Side-chain substitutions in a minibinder against a Devosia SRPBCC family protein

The target was an SRPBCC family protein from Devosia sp., possibly one domain of it: MSSEAISIVIEQPFDEVYRFLVDPLNFPSWGPAQSSDMRHLGAGDWLVDFQKGPMILRFTEPNLYGVLDYRIFRPGDAPGHLVSVRLLPVGEACELTMIWRQRLGVGDQQFAAECIGIRGYFARLKTLLEADAGD

The starting design was a minibinder of 87 residues: GLEELERKLANSLKALPYFFEFFGFDNAEEMGEEFKKIFQSSENAEEAIRKAKKALKKYTNDPAVEAGLEDLARKYFRLRDLVRRNR

A model of the two together, with the target as the first chain:
């Protein structure tokens, strides 16, 4: 079982990036949501349409430590594994890091592809946030 | 060794259908073969990326897919260059 730290530097202040990311309603603008429709299920749980059907995203409560951990699972299933996500200040910028774990039954080539795909979503996020700041 | 580098090179291409499947494309195997041919027929990473971006437009305008595909191309060419230097 392997894991990878997937990181990107976002050339924007920590507080602005954290405020954007901690708001579940912003997820469809950069993440793998099929549509912008999100339905709040209570607490940190949101129903989101993914390519393979609806999923529940369970977000960590807003905090002062840059924690953006989440769980993802199908409605009716037990919550999935916690995915560790941290935002850290780096000078006038910040760094977003996700620890992605190779799940049972996922081969090395699929795992490598998942990591590259996640980095692709991080690139989308970076482009989105850095373009908006130019306004 | 060279044998290990050649294995890594071949494996970098085998990730392509999984990459497209990750983004939800129903024709991921077909796309994987198409972009494999683009990489293998290109002289360098820059040529491959230009060709791949052009070919990708018929499937998506998603910049996340484009960014990941660039990463795959650069990995492939780094490995290919290492293999060629060690032959």
């Amino acid at each position: 079982m392997s894991s990878e730290a997937i990181s990107i530097v976002i050339e924007q202040p920590f507080d602005e990036v954290y405020r954007f990311l901690v708001d579940p309603l912003n997820f469809p603008s950069w993440g793998p949501a099929q549509s912008s429709d999100m339905r709040h299920l209570g607490a940190g749980d949101w129903l989101v349409d993914f390519q393979k059907g609806p999923m529940i995203l369970r977000f960590t409560e807003p905090n002062l430590y840059g924690v953006l951990d989440y769980r993802i699972f199908r409605p009716g299933d037990a919550p999935g594994h916690l995915v560790s996500v941290r935002l850290l200040p780096v000078g006038e910028a910040c760094e977003l890091t996700m620890i992605w774990r190779q799940r049972l039954g996922v081969g090395d080539q699929q795992f490598a592809a998942e990591c590259i795909g996640i980095r692709g979503y991080f690139a989308r996020l970076k482009t989105l946030l850095e373009a908006d700041a130019g306004d | 060794g060279l044998e290990e580098l050649e294995r890594k090179l071949a494996n970098s291409l085998k990730a392509l259908p999984y990459f497209f499947e990750f983004f939800g494309f129903d024709n991921a195997e077909e796309m994987g073969e198409e972009f494999k041919k683009i990489f293998q027929s290109s002289e360098n990473a820059e040529e491959a990326i230009r060709k791949a971006k052009k070919a990708l437009k018929k499937y998506t305008n998603d910049p996340a897919v484009e960014a990941g595909l660039e990463d795959l191309a650069r990995k492939y060419f780094r490995l290919r260059d290492l293999v060629r230097r060690n032959r």

The site consisted of a helical stretch of the target from Q109 to R124, together with the loop residues Q51 and K52. In the starting design, binder helix 1 laid Y18, F19, F22 and F23 along this stretch, and helix 4 contributed A64 and L72. From a loop, binder D62 formed a salt bridge with target R124. All structures and effects on binding described here were computed, and none was measured.

Round 1 introduced A67L in binder helix 4, and predicted affinity was lower. The alanine had grazed target G120 and A123. Leucine kept only the faint contact with A123, and binder A64 lost its contact with target R124, suggesting that the added bulk disturbed the neighbouring fit.

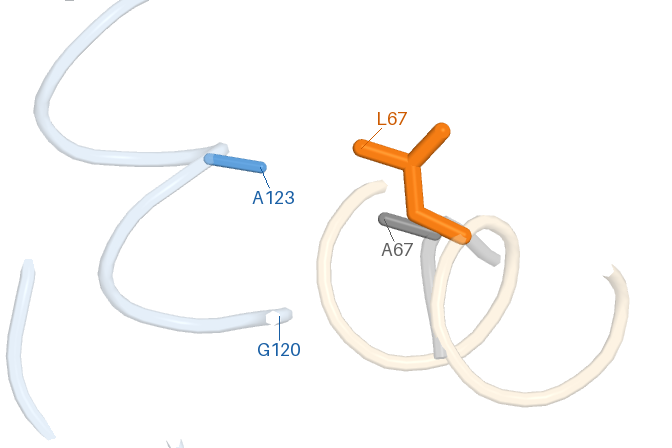
A67L beside target G120 and A123, with the old side chain in gray, the new one in orange and target residues in blue. Dashes in these pictures mark polar contacts in a single prediction; the text goes by what most predictions agree on, which may be fewer bonds.

In round 2, A64Y gave a much lower predicted affinity than the starting design. This alanine, early in helix 4, had nestled against target G120, Y121 and R124. With tyrosine, the binder could not be placed reliably. Because glycine has no side chain, a partner helix can approach it closely, and there was probably no room for a ring.

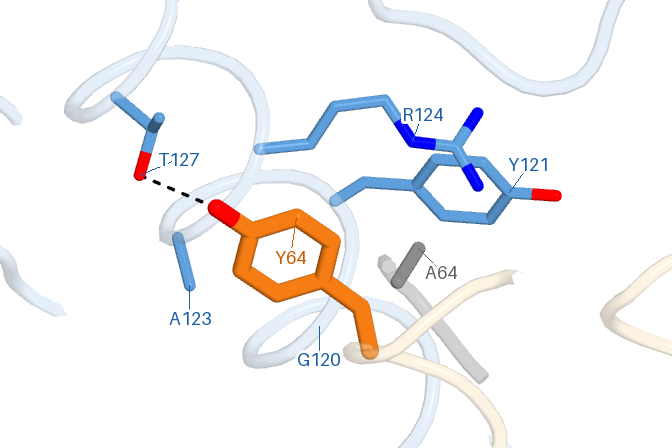
A64Y with target G120, Y121, A123, R124 and T127.

A64L, in round 3, also lowered predicted affinity sharply. Again no dependable arrangement emerged to compare with the alanine's contacts. Even a nonaromatic side chain smaller than tyrosine appeared too large, and the starting design remained the current lead.

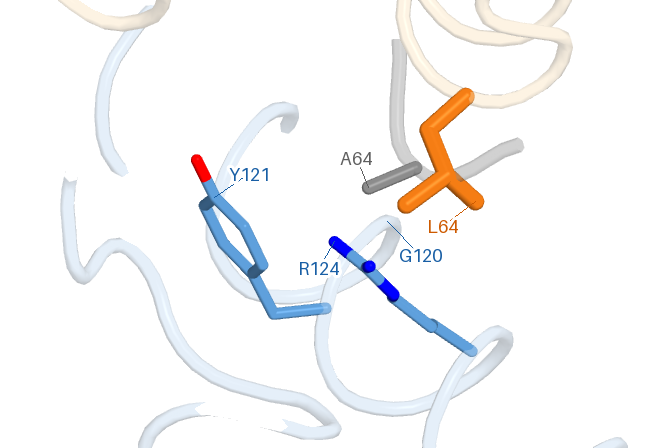
A64L with target G120, Y121 and R124.

Round 4 made D71E in helix 4, and predicted affinity was higher. Aspartate had scarcely reached target I116 and R119, whereas glutamate lay against both and formed a salt bridge with R119. The extra methylene group probably brought the same negative charge within reach of the arginine. D71E was carried forward in the current lead.

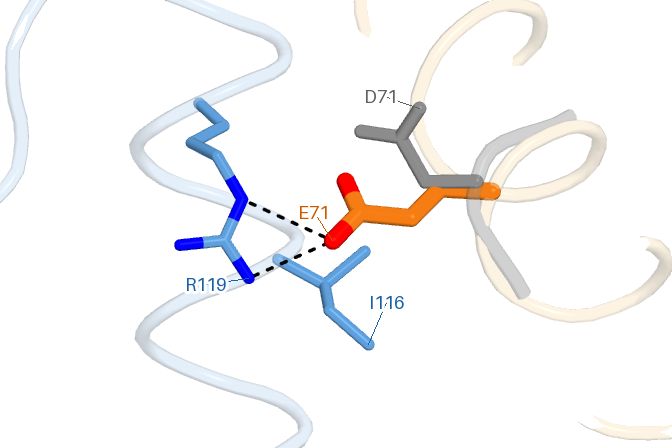
D71E with target I116 and R119.

With Y18S in round 5, predicted affinity was far lower than that of the new lead. The helix 1 tyrosine had covered target Q109 and Q110, but serine reached only Q110. An aromatic ring offers a broad surface even to polar side chains such as glutamine, and losing that surface was the likely cost.

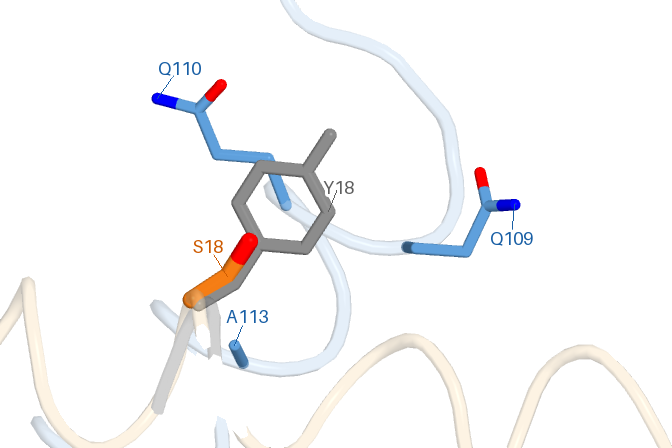
Y18S with target Q109, Q110 and A113.

Round 6 repeated A64L, now alongside D71E, and predicted affinity was again much lower. Leucine touched target G120 and R124 but lost the alanine's contact with Y121. Elsewhere, binder K14 and E21 gained contacts with target Q109 and K52, respectively, while binder E71 no longer rested against R119. Such scattered changes suggested that the larger residue had shifted the binder on the site.

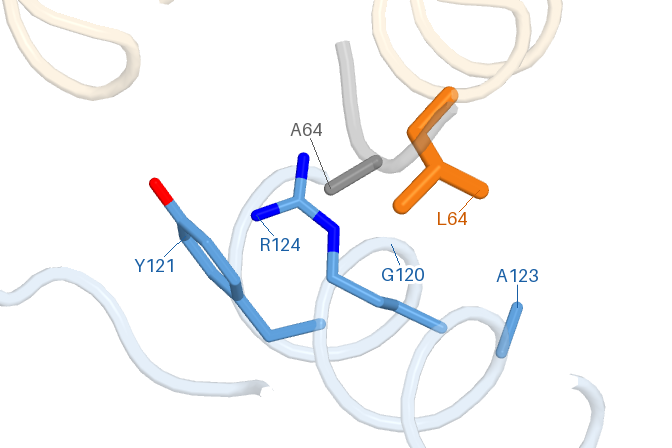
A64L with target G120, Y121, A123 and R124.

F19H, in helix 1, lowered predicted affinity in round 7. Phenylalanine had pressed against target I116, whereas histidine only brushed I116 and A113. The hydrogen bond from binder N11 to target Q109 disappeared, as did the contact of binder A64 with target R124. A smaller, polar ring seemed a poor partner for the hydrophobic isoleucine.

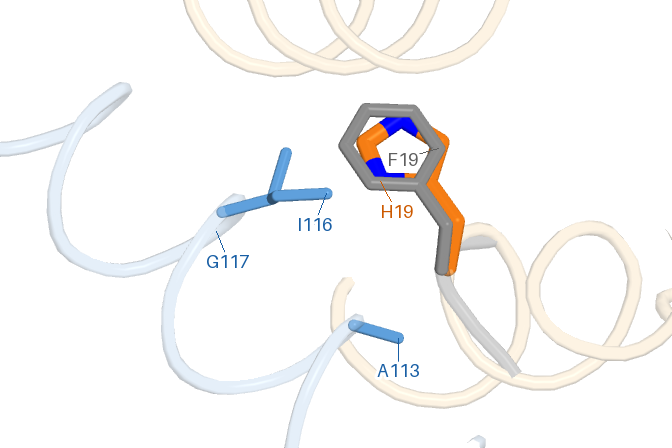
F19H with target A113, I116 and G117.

Round 8 tried F19I, which left predicted affinity about the same. Isoleucine preserved the contact with target I116 and added A113, although binder N11 lost its hold on target Q109. Together with the histidine result, this suggested that position 19 needed hydrophobic character more than an aromatic ring. The current lead kept F19.

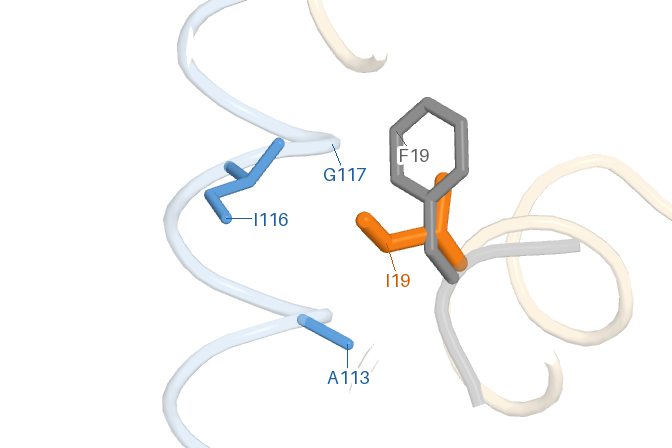
F19I with target A113, I116 and G117.

Predicted affinity was lower after E21A in round 9. The helix 1 glutamate had made only marginal contact with target K52, and alanine instead grazed Q51. These contacts explained little, though the loss of an attraction between the acid and the lysine may have mattered.

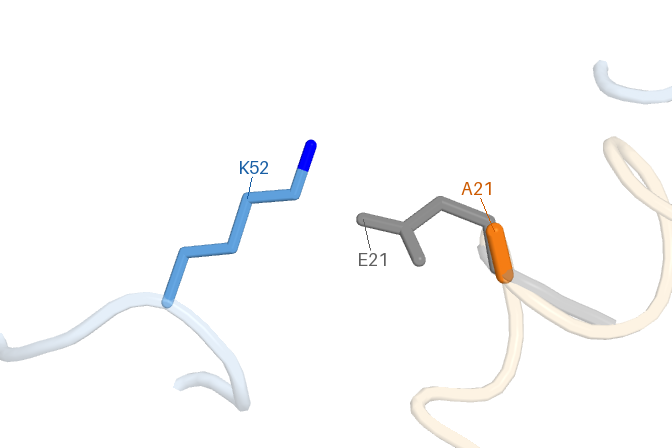
E21A with target K52.

Round 10 brought F23Y in helix 1 and a much lower predicted affinity. Tyrosine retained the phenylalanine's contacts with target G117 and Y121 and added a hydrogen bond to the G117 backbone. Binder K14 gained contact with target Q109, but binder A64 parted from Y121. Stripping water from the hydroxyl and fitting it into a tight space may have cost more than the hydrogen bond returned.

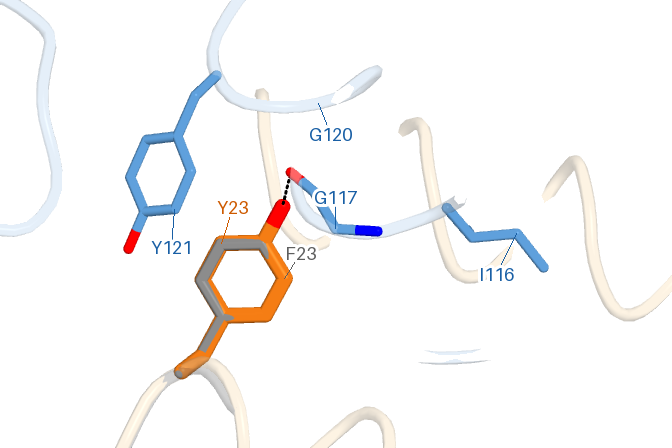
F23Y with target I116, G117, G120 and Y121.

In round 11, A15M in helix 1 raised predicted affinity. Alanine had only skimmed target Q109 and A113, while methionine stretched across Q109, A112, A113 and I116. Its flexible, nonpolar chain apparently filled unused space, outweighing the loss of the hydrogen bond between binder N11 and Q109. The current lead now carried A15M/D71E.

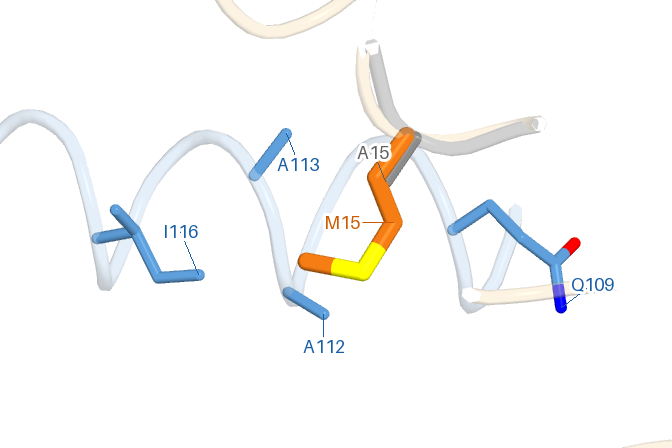
A15M with target Q109, A112, A113 and I116.

E21D, in round 12, left predicted affinity essentially unchanged. In the current lead, binder E21 now formed a salt bridge with target K52, and aspartate did the same. Set beside the alanine result, this implied that charge mattered more than length here. E21 was retained.

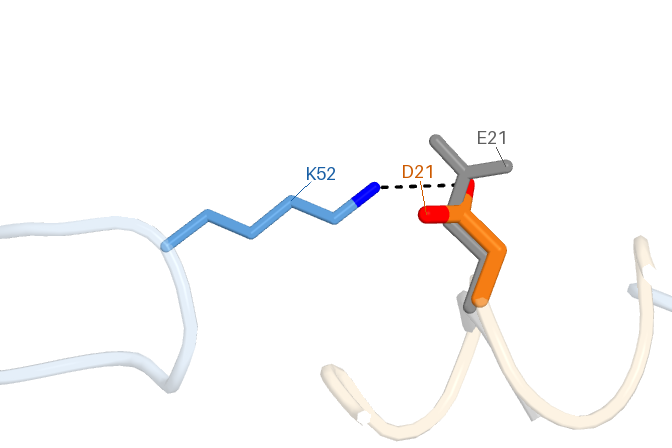
E21D with target K52.

Round 13 returned to F23Y, this time in the A15M/D71E background, and predicted affinity was lower. The ring again stayed against target G117 and Y121 and gained the hydrogen bond to the G117 backbone, while binder P63 lost contact with target R124. The penalty was smaller than before, but in neither background did the added hydrogen bond bring a predicted benefit.

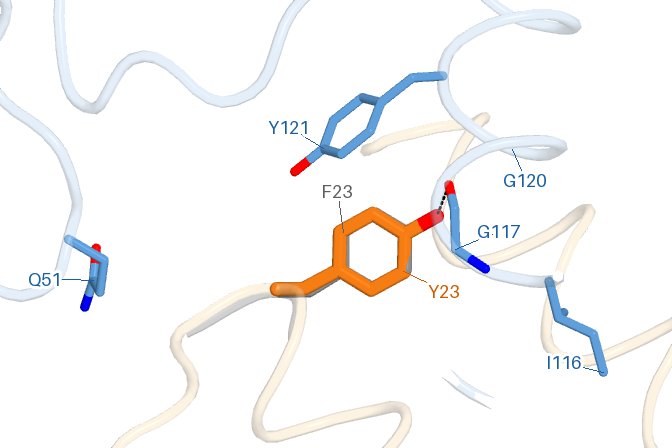
F23Y with target Q51, I116, G117, G120 and Y121.

For P63K in round 14, predicted affinity stayed about level. Proline, at the start of helix 4, had leaned on target R124, whereas lysine made no lasting contact with the target. The proline's contact therefore seemed dispensable, though the current lead kept P63.

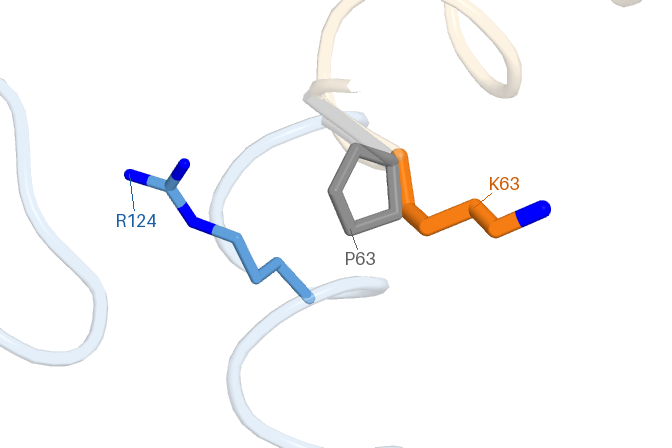
P63K with target R124.

Round 15 made F22H in helix 1, and predicted affinity fell steeply. Phenylalanine had sat against target E114, G117, I118 and Y121. Histidine lost I118 and met the others only lightly. Binder M15 also lost target A113 and binder P63 lost R124, while around target Q109, binder N11 traded packing for a hydrogen bond and K14 came into contact. The hollow above G117 apparently suited the larger, nonpolar ring.

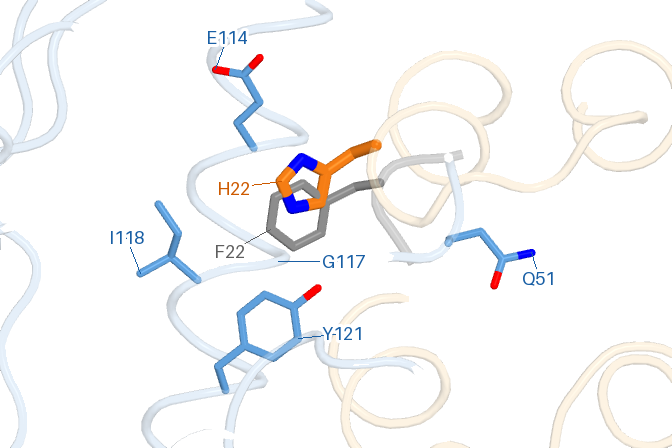
F22H with target Q51, E114, G117, I118 and Y121.

A64W, in round 16, gave a far lower predicted affinity. Tryptophan kept contact with target G120 and R124 and extended to A123 and T127, but it gave up Y121, and binder E71 no longer lay against target R119. As with tyrosine and leucine, bulk at this position probably kept the helices from seating closely, whatever new surface it reached.

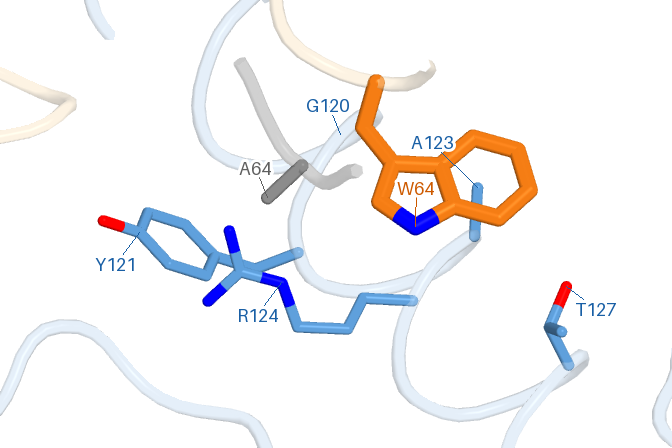
A64W with target G120, Y121, A123, R124 and T127.

The best design overall carried A15M/D71E, with a confidently modelled interface and a much higher predicted affinity than the start: GLEELERKLANSLKMLPYFFEFFGFDNAEEMGEEFKKIFQSSENAEEAIRKAKKALKKYTNDPAVEAGLEELARKYFRLRDLVRRNR

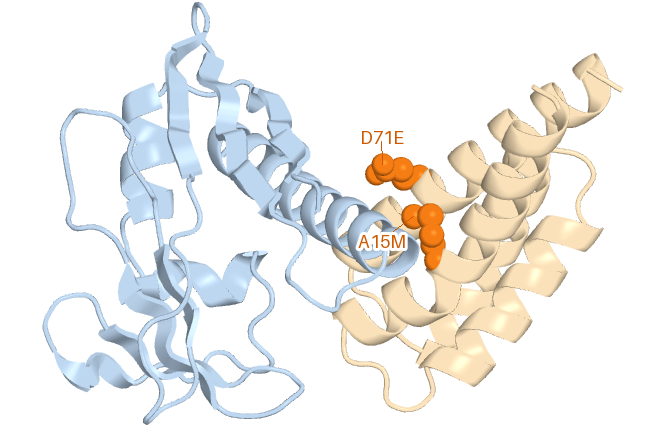
The whole final complex, with the target in pale blue, the binder in pale orange and the substituted side chains M15 and E71 as orange spheres.

Against this target, the predictions favored a close, largely nonpolar fit along the target helix, flanked by acidic residues. On binder helix 1, that meant a long hydrophobic side chain such as methionine at 15, a broad one such as tyrosine at 18, phenylalanine or isoleucine at 19, and phenylalanines at 22 and 23 over target G117 and Y121. On helix 4, it meant a residue as small as alanine at 64, facing target G120, and glutamate at 71, long enough to pair with target R119. Either acid served at binder position 21, opposite target K52. Binder D62 and L72 kept their contacts with target R124 and I116, respectively, but were never varied, and position 63 tolerated lysine.

The predictions disfavored added bulk at binder position 64 above all, and to a lesser degree leucine at 67. They also argued against shrinking 18 to serine, removing the charge at 21, or bringing polar groups into the hydrophobic patch at 19, 22 and 23, even where a new hydrogen bond could form.